Engineer: How does a nanobody hold a surface where greasy side chains sit among charged and polar groups? The target is a nonstructural protein from Microviridae sp.

Its sequence is: MGVHAPSSSIKGHNMTNQMYSIYDEIIQTYNLPFTAINDADAMRMFYNASLNEDTTLHKSPTDFTLYYVAEYNSDTGSYNNITPPKQIIKLTSLNQQNQINE

The starting nanobody is: QVQLVETGGGSVQAGDSLTLSCAASERISNLHYVGWYRQVPGKEREPVAALLISSGKTNYADSVEGRFTISRDNAKNTMYLRMSSLKPEDTAVYYCAAHKMLSPLITLPYWGQGTQVTVSS

The predicted pose of the binder on its target:
């Protein structure tokens, strides 16, 4: 899985307004959300974070899954929840994809 | 940065109860979640119980559900694992763990040195 350019959507604000969260199976919760341009950008951020040897992502990759949880509209200051959260990828699957693409 | 010290391990008989304690060098209220893991020699460390600090939500391994209870005392900076109805299969080194969140993508784990629990049939 490679890094992709931002979506060419005519709604430019939506590209930076997508919100994602890492689901932690150990405590069965979603971590604090973070923003990304699109799914590919969020996956790149997730993968890059897992390369940090000191983190739980690196040490216990089977416990973590990336989800798309909300869209934030910067024109209005409002959120649209993604209900239910959309599973993007398990960290182990993402690691496997990046091994193939290396 | 976070130091954790387990106490309360020992040898007991099957069916007995035992409570483990874990003293933290940092306020527990500053942590993301805390937990207990256990390890049998030659096997990987496995999760036993976890407690989310913000809400008090807990999660338990299926093998200990209904028998073990994780709890905390914020004033004493201590977390606990109350183990009841102990079985020989619960014999392991028990480690307390703390997870500190620096950012949504960065959570750092900290471990105690472990305490031995031995359950005789």
């Amino acid at each position: 899985m490679g890094v992709h350019a931002p979506s060419s959507s005519i709604k430019g604000h939506n590209m930076t307004n997508q919100m994602y969260s890492i689901y932690d199976e150990i405590i069965q919760t979603y971590n604090l959300p973070f923003t990304a341009i699109n799914d590919a950008d969020a996956m790149r951020m997730f993968y890059n974070a897992s390369l940090n040897e000191d983190t739980t992502l690196h040490k216990s990759p089977t416990d973590f899954t990336l989800y798309y949880v909300a869209e934030y509209n910067s024109d209005t200051g409002s959120y649209n929840n993604i209900t239910p959260p959309k599973q993007i990828i398990k960290l182990t699957s993402l690691n496997q994809q990046n091994q193939i693409n290396e | 940065q976070v130091q954790l010290v387990e106490t309360g391990g020992g040898s007991v008989q099957a069916g007995d109860s035992l409570t483990l304690s874990c003293a933290a060098s940092e306020r527990i209220s500053n942590l993301h979640y805390v937990g207990w893991y256990r390890q049998v020699p030659g096997k990987e460390r496995e999760p036993v119980a976890a407690l989310l600090i913000s809400s008090g939500k807990t999660n338990y391994a299926d093998s200990v559900e209904g028998r073990f209870t994780i709890s905390r005392d914020n004033a004493k900076n201590t977390m606990y694992l109350r183990m009841s109805s102990l079985k020989p299969e619960d014999t392991a080194v028990y480690y307390c763990a703390a997870h500190k969140m620096l950012s949504p993508l960065i959570t750092l784990p900290y471990w105690g040195q472990g305490t031995q629990v031995t359950v005789s049939s």

Analyst: It has to cover the nonpolar groups without leaving polar ones buried and unpartnered. All structures and outcomes here are computed, so experiments might show something different. Numbering runs sequentially along each chain, without an antibody scheme.

Engineer: The first trial is P109I in the binder's CDR3 loop, where proline rests against target T55, T56 and K59. What happens?

Analyst: Predicted binding is stronger, and this becomes the working design. Isoleucine keeps only the T56 contact, and binder L105 and L108 lose touch with target I22 and T55, respectively. The contacts don't explain the gain.

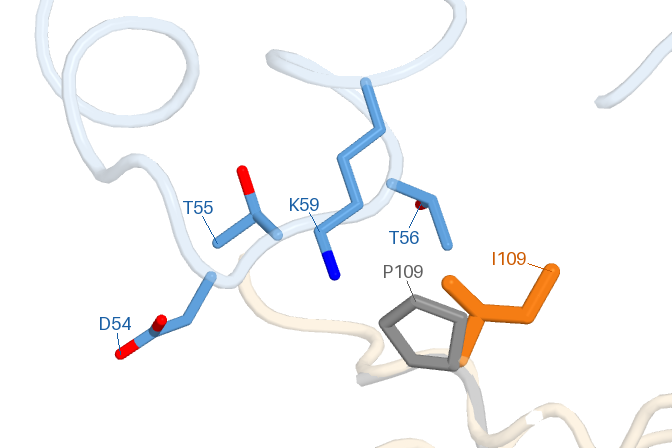
P109I, with the old side chain gray, the new one orange, and target D54, T55, T56 and K59 blue. The close-ups each come from a single predicted structure, whose polar contacts are dashed; the text follows the consensus of the predictions, so the two can differ.

Engineer: In CDR1, Y33 hydrogen-bonds to target D24 and lies against D24, I26 and I27. What about Y33L?

Analyst: It weakens predicted binding and is dropped. Leucine touches only I27, probably lacking both the ring's reach and a polar tip for D24.

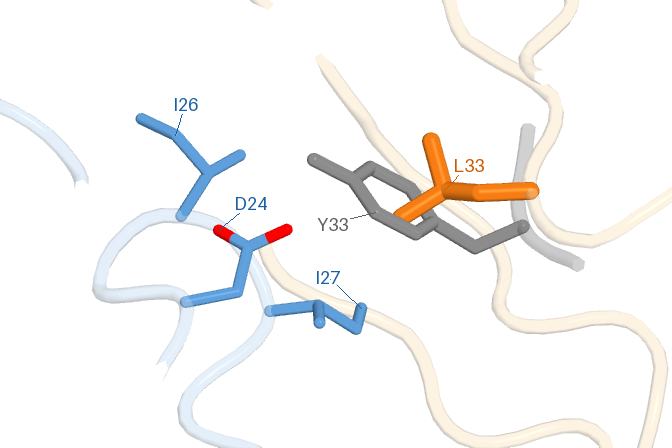
Y33L with target D24, I26 and I27.

Engineer: CDR3's L108 touches target D54. Does L108I matter?

Analyst: Predicted binding is about the same, so leucine stays. Isoleucine also meets D54, apparently doing the same job.

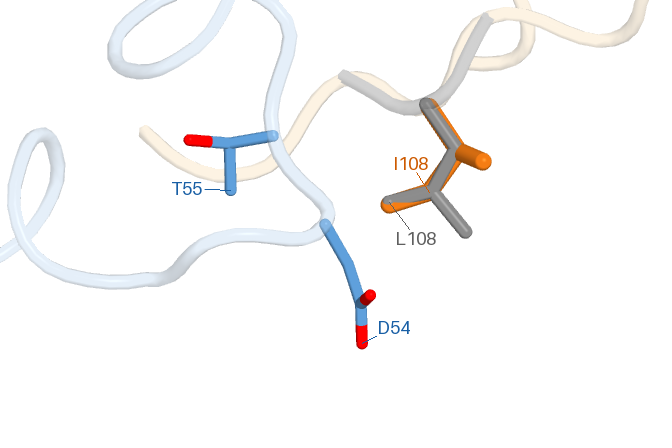
L108I with target D54 and T55.

Engineer: What if Y33N replaces the ring beside target D24, I26 and I27?

Analyst: Predicted binding is far weaker, and tyrosine stays. Asparagine only grazes D24 and I27. It seems too short to bond with the aspartate and too polar to cover the isoleucines.

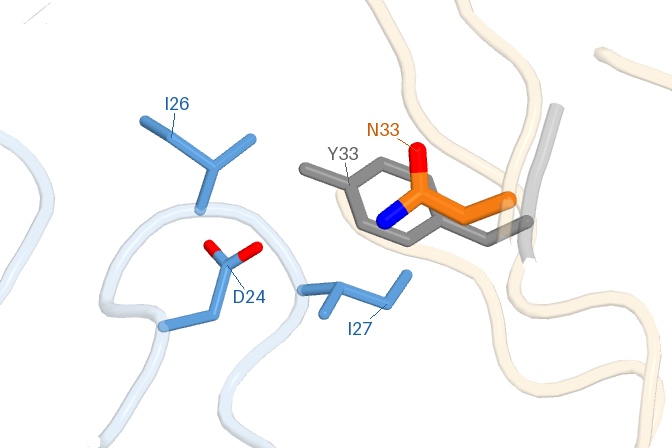
Y33N with target D24, I26 and I27.

Engineer: L105 in CDR3 nestles against target F34, M45 and A49. How does L105I fare?

Analyst: With predicted binding essentially unchanged, it is set aside. Isoleucine trades A49 for target I22, perhaps an even exchange within this hydrophobic patch.

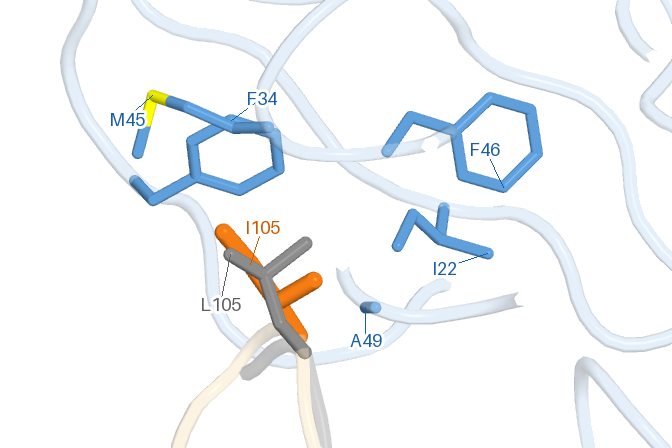
L105I with target I22, F34, M45, F46 and A49.

Engineer: In CDR2, L52 leans on target I27. What does L52T do?

Analyst: Predicted binding becomes much weaker, so leucine remains. No reliable bound arrangement emerges, leaving no contacts to interpret. Threonine may be too short to cover I27.

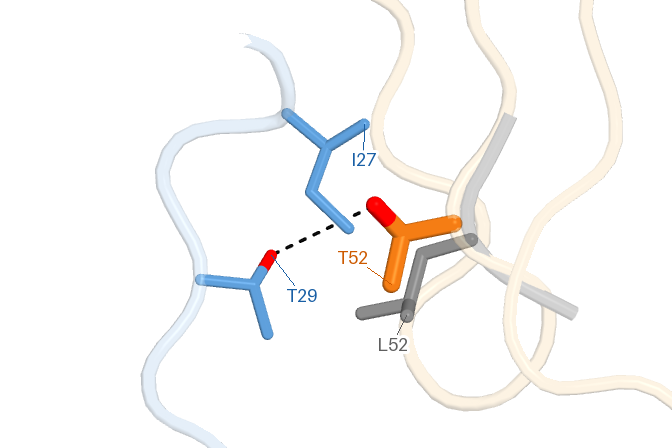
L52T with target I27 and T29.

Engineer: And L108F, putting a ring where leucine meets target D54?

Analyst: Predicted binding holds level, and the substitution isn't kept. Phenylalanine reaches target T55 as well as D54, but the extra contact appears to add little.

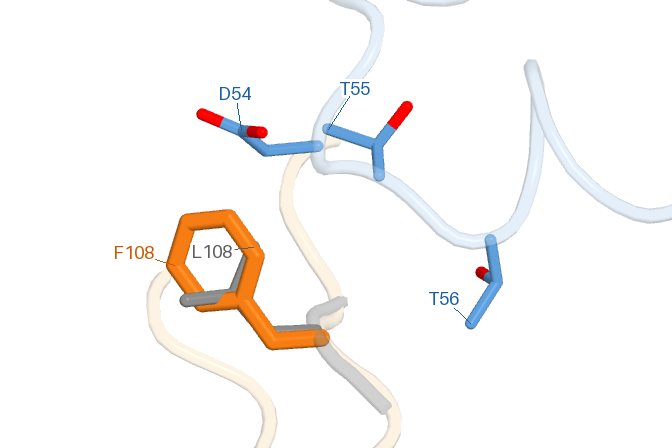
L108F with target D54, T55 and T56.

Engineer: CDR3's T107 touches target T56 and hydrogen-bonds to it through its own backbone. What follows from T107I?

Analyst: There is no clear change in predicted binding, so threonine stays. The backbone bonds persist, as they need no particular side chain. Binder H99 gains a hydrogen bond to T56 while positions 107 and 109 lose their packing there, possibly cancelling out.

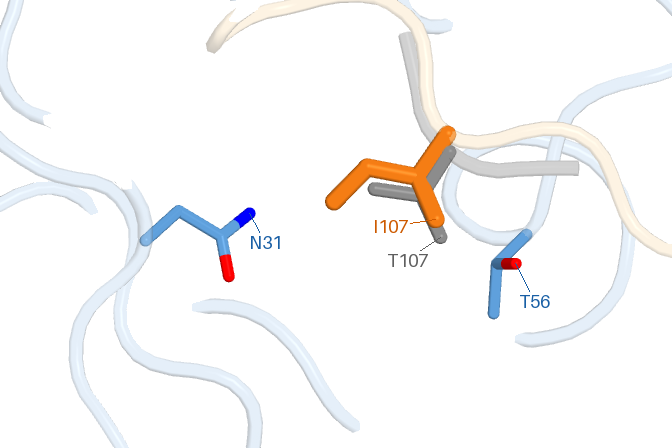
T107I with target N31 and T56.

Engineer: What about L52R, at the leucine covering target I27?

Analyst: Predicted binding is far weaker, and arginine is discarded. The complex is too uncertain to read, though the broad, charged end group might fit poorly here.

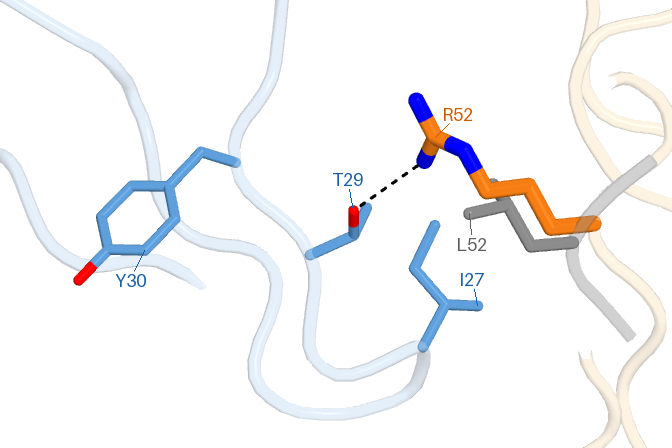
L52R with target I27, T29 and Y30.

Engineer: P104 in CDR3 sits against target L32, P33 and F34. How does P104Y compare?

Analyst: It gives much weaker predicted binding, so proline stays. Tyrosine keeps L32 and F34 but loses P33. Proline's compact ring probably both fits this surface and shapes the binder's loop.

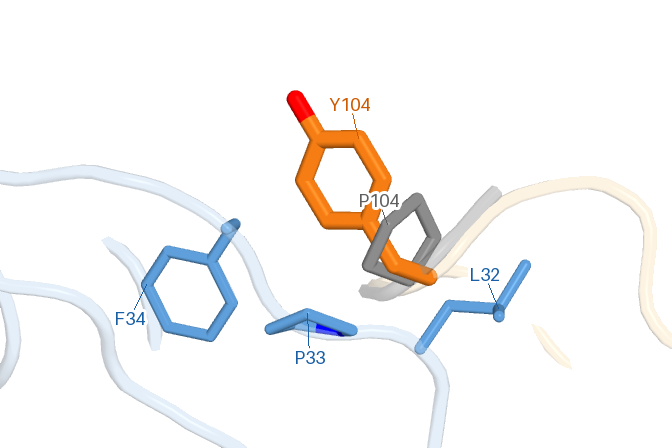
P104Y with target L32, P33 and F34.

Engineer: Y33R puts a positive charge where tyrosine meets target D24, I26 and I27. What results?

Analyst: Predicted binding is comparable, and the working design keeps tyrosine. Arginine forms a salt bridge with D24 and touches both isoleucines, plausibly filling both of tyrosine's roles in this setting.

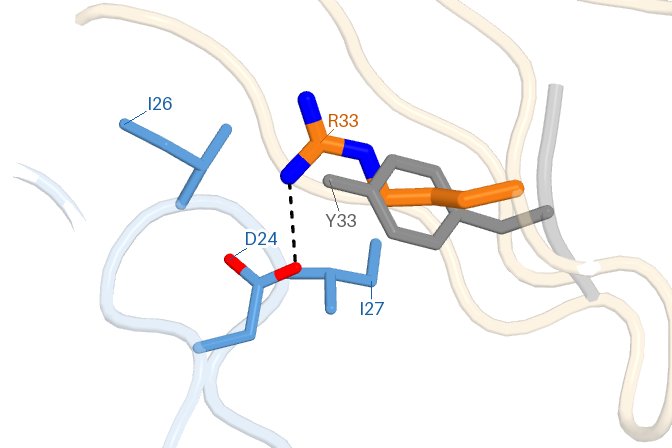
Y33R with target D24, I26 and I27.

Engineer: Next door in CDR1, H32 only brushes target N31. What does H32Y do?

Analyst: It strengthens predicted binding and joins P109I in the working design. Tyrosine lies against N31 and hydrogen-bonds to it, suggesting that its length closes a gap. Binder H99 also gains a hydrogen bond to target T56, which may contribute.

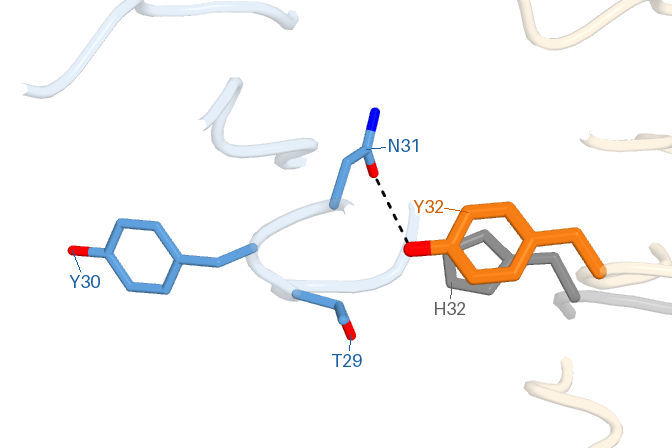
H32Y with target T29, Y30 and N31.

Engineer: With Y32 in place, binder Y33 still contacts target D24, I26 and I27. How does Y33R fare now?

Analyst: This time predicted binding is far weaker, so Y33 stays. Arginine again makes the salt bridge and touches both isoleucines, but binder N59 loses a hydrogen bond to the backbone of target E25, and binder H99 loses its bond to target T56. Those losses may explain why the same substitution behaves differently beside a new neighbor.

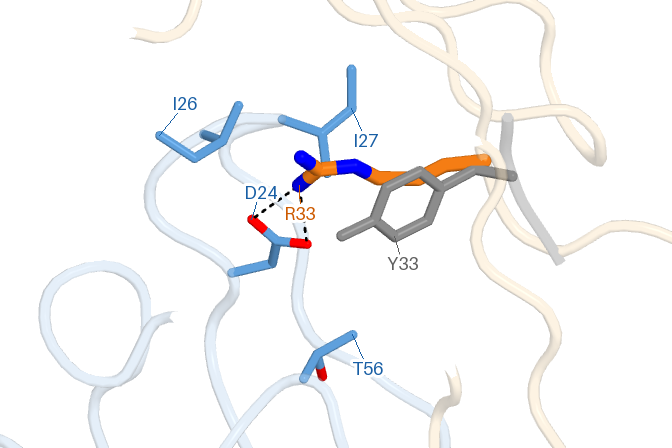
Y33R with target D24, I26, I27 and T56.

Engineer: And L52K, replacing the leucine on target I27?

Analyst: Predicted binding hardly moves, and leucine is retained. Lysine touches target I27 and T29. Its slender carbon chain may stand in for leucine better than short threonine or broad-tipped arginine, although those trials preceded H32Y.

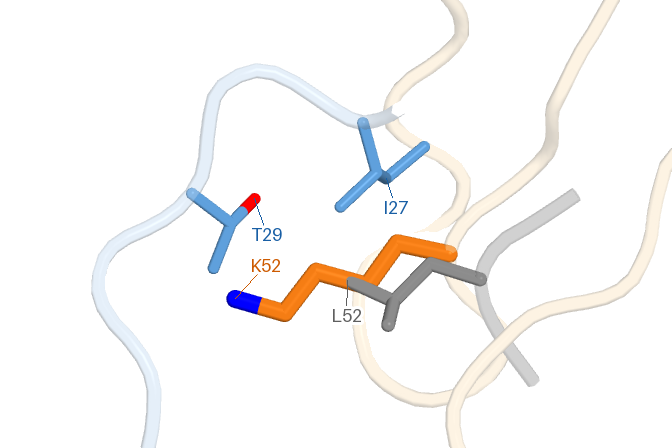
L52K with target I27 and T29.

Engineer: What does L105M do to leucine's seat on target F34, M45 and A49?

Analyst: It leaves predicted binding much as it was and isn't adopted. Methionine meets the same residues, so this patch seems to accept several nonpolar shapes of similar size.

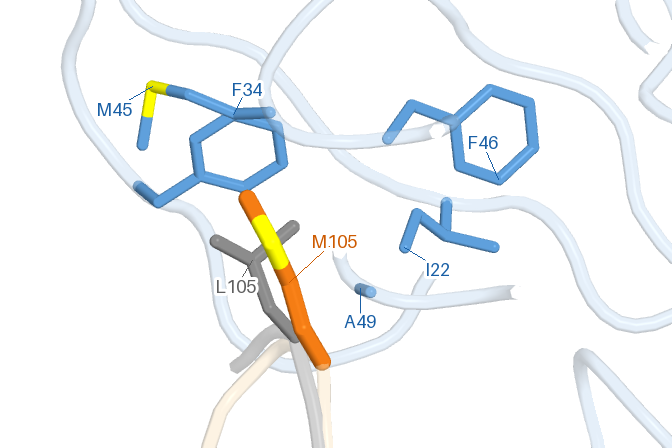
L105M with target I22, F34, M45, F46 and A49.

Engineer: T107V swaps a hydroxyl for a methyl on the residue whose backbone bonds to target T56. What is the effect?

Analyst: Stronger predicted binding brings it into the working design. The backbone bonds remain, and binder I109 regains contact with T56. Valine may help by keeping threonine's shape with less polarity. The larger isoleucine brought no gain in an earlier design, so greasiness alone is an unlikely explanation.

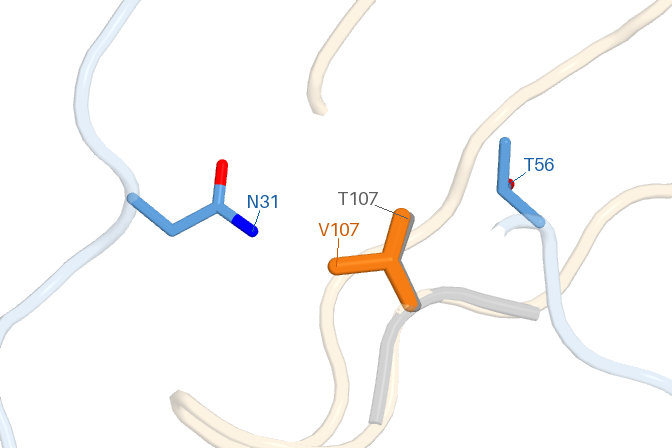
T107V with target N31 and T56.

Engineer: Beside that valine, binder L108 still touches target D54. What about L108I here?

Analyst: Again predicted binding is about equal, and leucine stays. The D54 contact survives, while binder I106 picks up target T55 and binder I109 loses target T56, perhaps a balanced trade.

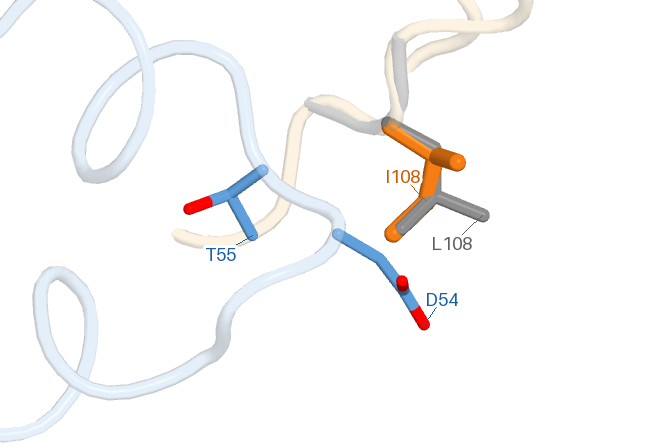
L108I with target D54 and T55.

Engineer: Binder I109 now rests on target T55, T56 and K59 and shares a backbone hydrogen bond with target D54. What happens on reverting it with I109P?

Analyst: Predicted binding stays similar, so isoleucine remains. Proline keeps the packing but, having no backbone NH, loses the D54 bond. Isoleucine's earlier advantage seems to depend on the surrounding sequence.

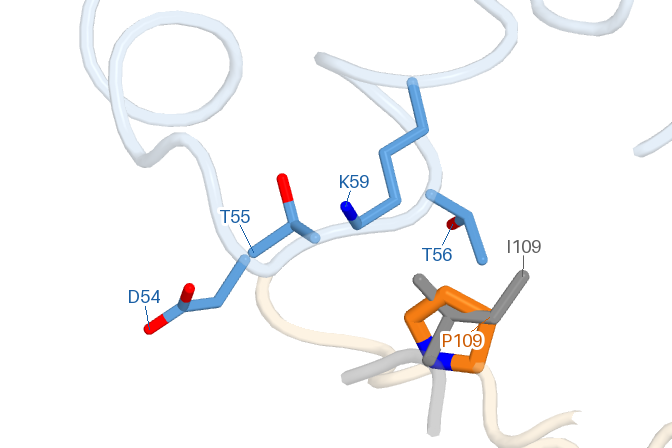
I109P with target D54, T55, T56 and K59.

Engineer: CDR2's L51 makes only glancing contact with target I27. What does L51P do?

Analyst: Predicted binding is much weaker, and proline is rejected. It still skims I27, but binder Y33 loses its hydrogen bond to target D24 and its packing against target D24 and I26. Proline probably distorts the backbone that supports neighboring contacts.

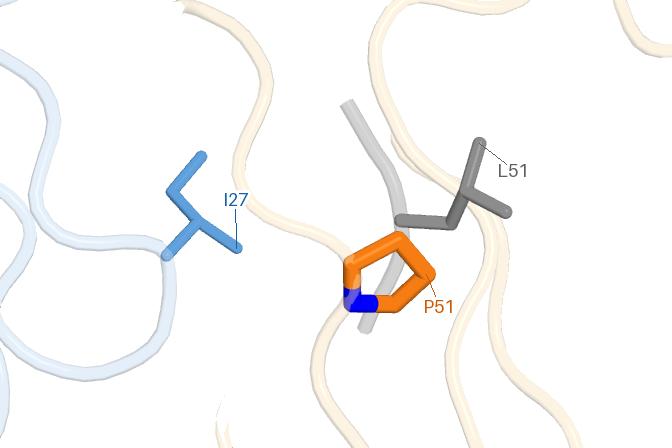
L51P with target I27.

Engineer: Which design comes out best overall?

Analyst: The one carrying H32Y/T107V/P109I. Its predicted binding is far stronger than the starting nanobody's, and its interface is modelled with confidence.

Its sequence is: QVQLVETGGGSVQAGDSLTLSCAASERISNLYYVGWYRQVPGKEREPVAALLISSGKTNYADSVEGRFTISRDNAKNTMYLRMSSLKPEDTAVYYCAAHKMLSPLIVLIYWGQGTQVTVSS

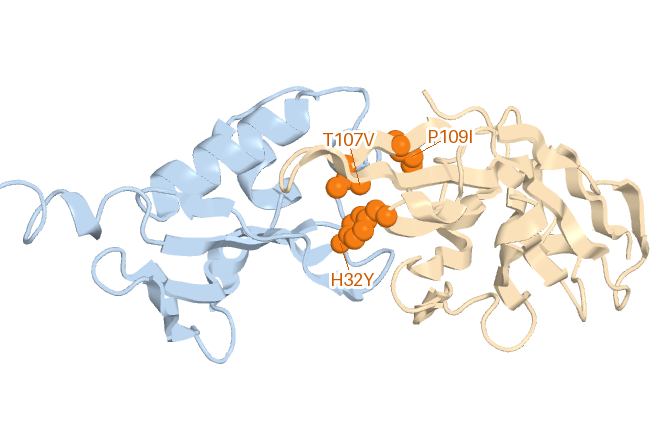
The final complex, with the target pale blue, the binder pale orange and the side chains of H32Y/T107V/P109I as orange spheres.

Engineer: So what does this target want from a binder?

Analyst: The predictions favor tyrosines at binder positions 32 and 33, the first reaching target N31 and the second bonding to target D24 while covering I26 and I27. Binder position 52 suits a side chain that lays carbon against I27, either leucine or lysine. Nearby, binder K57 and N59 hydrogen-bond to the target's backbone, though neither is varied.

In CDR3, they favor proline at 104 against target L32, P33 and F34, and a medium-sized nonpolar residue at 105 against target F34 and M45. Valine suits 107, whose backbone bonds to target T56. Position 108 tolerates leucine, isoleucine or phenylalanine, while isoleucine at 109 matches or beats proline, depending on context.

They argue against shorter side chains at binder position 33, arginine there beside Y32, threonine or arginine at 52, tyrosine at 104 and proline at 51.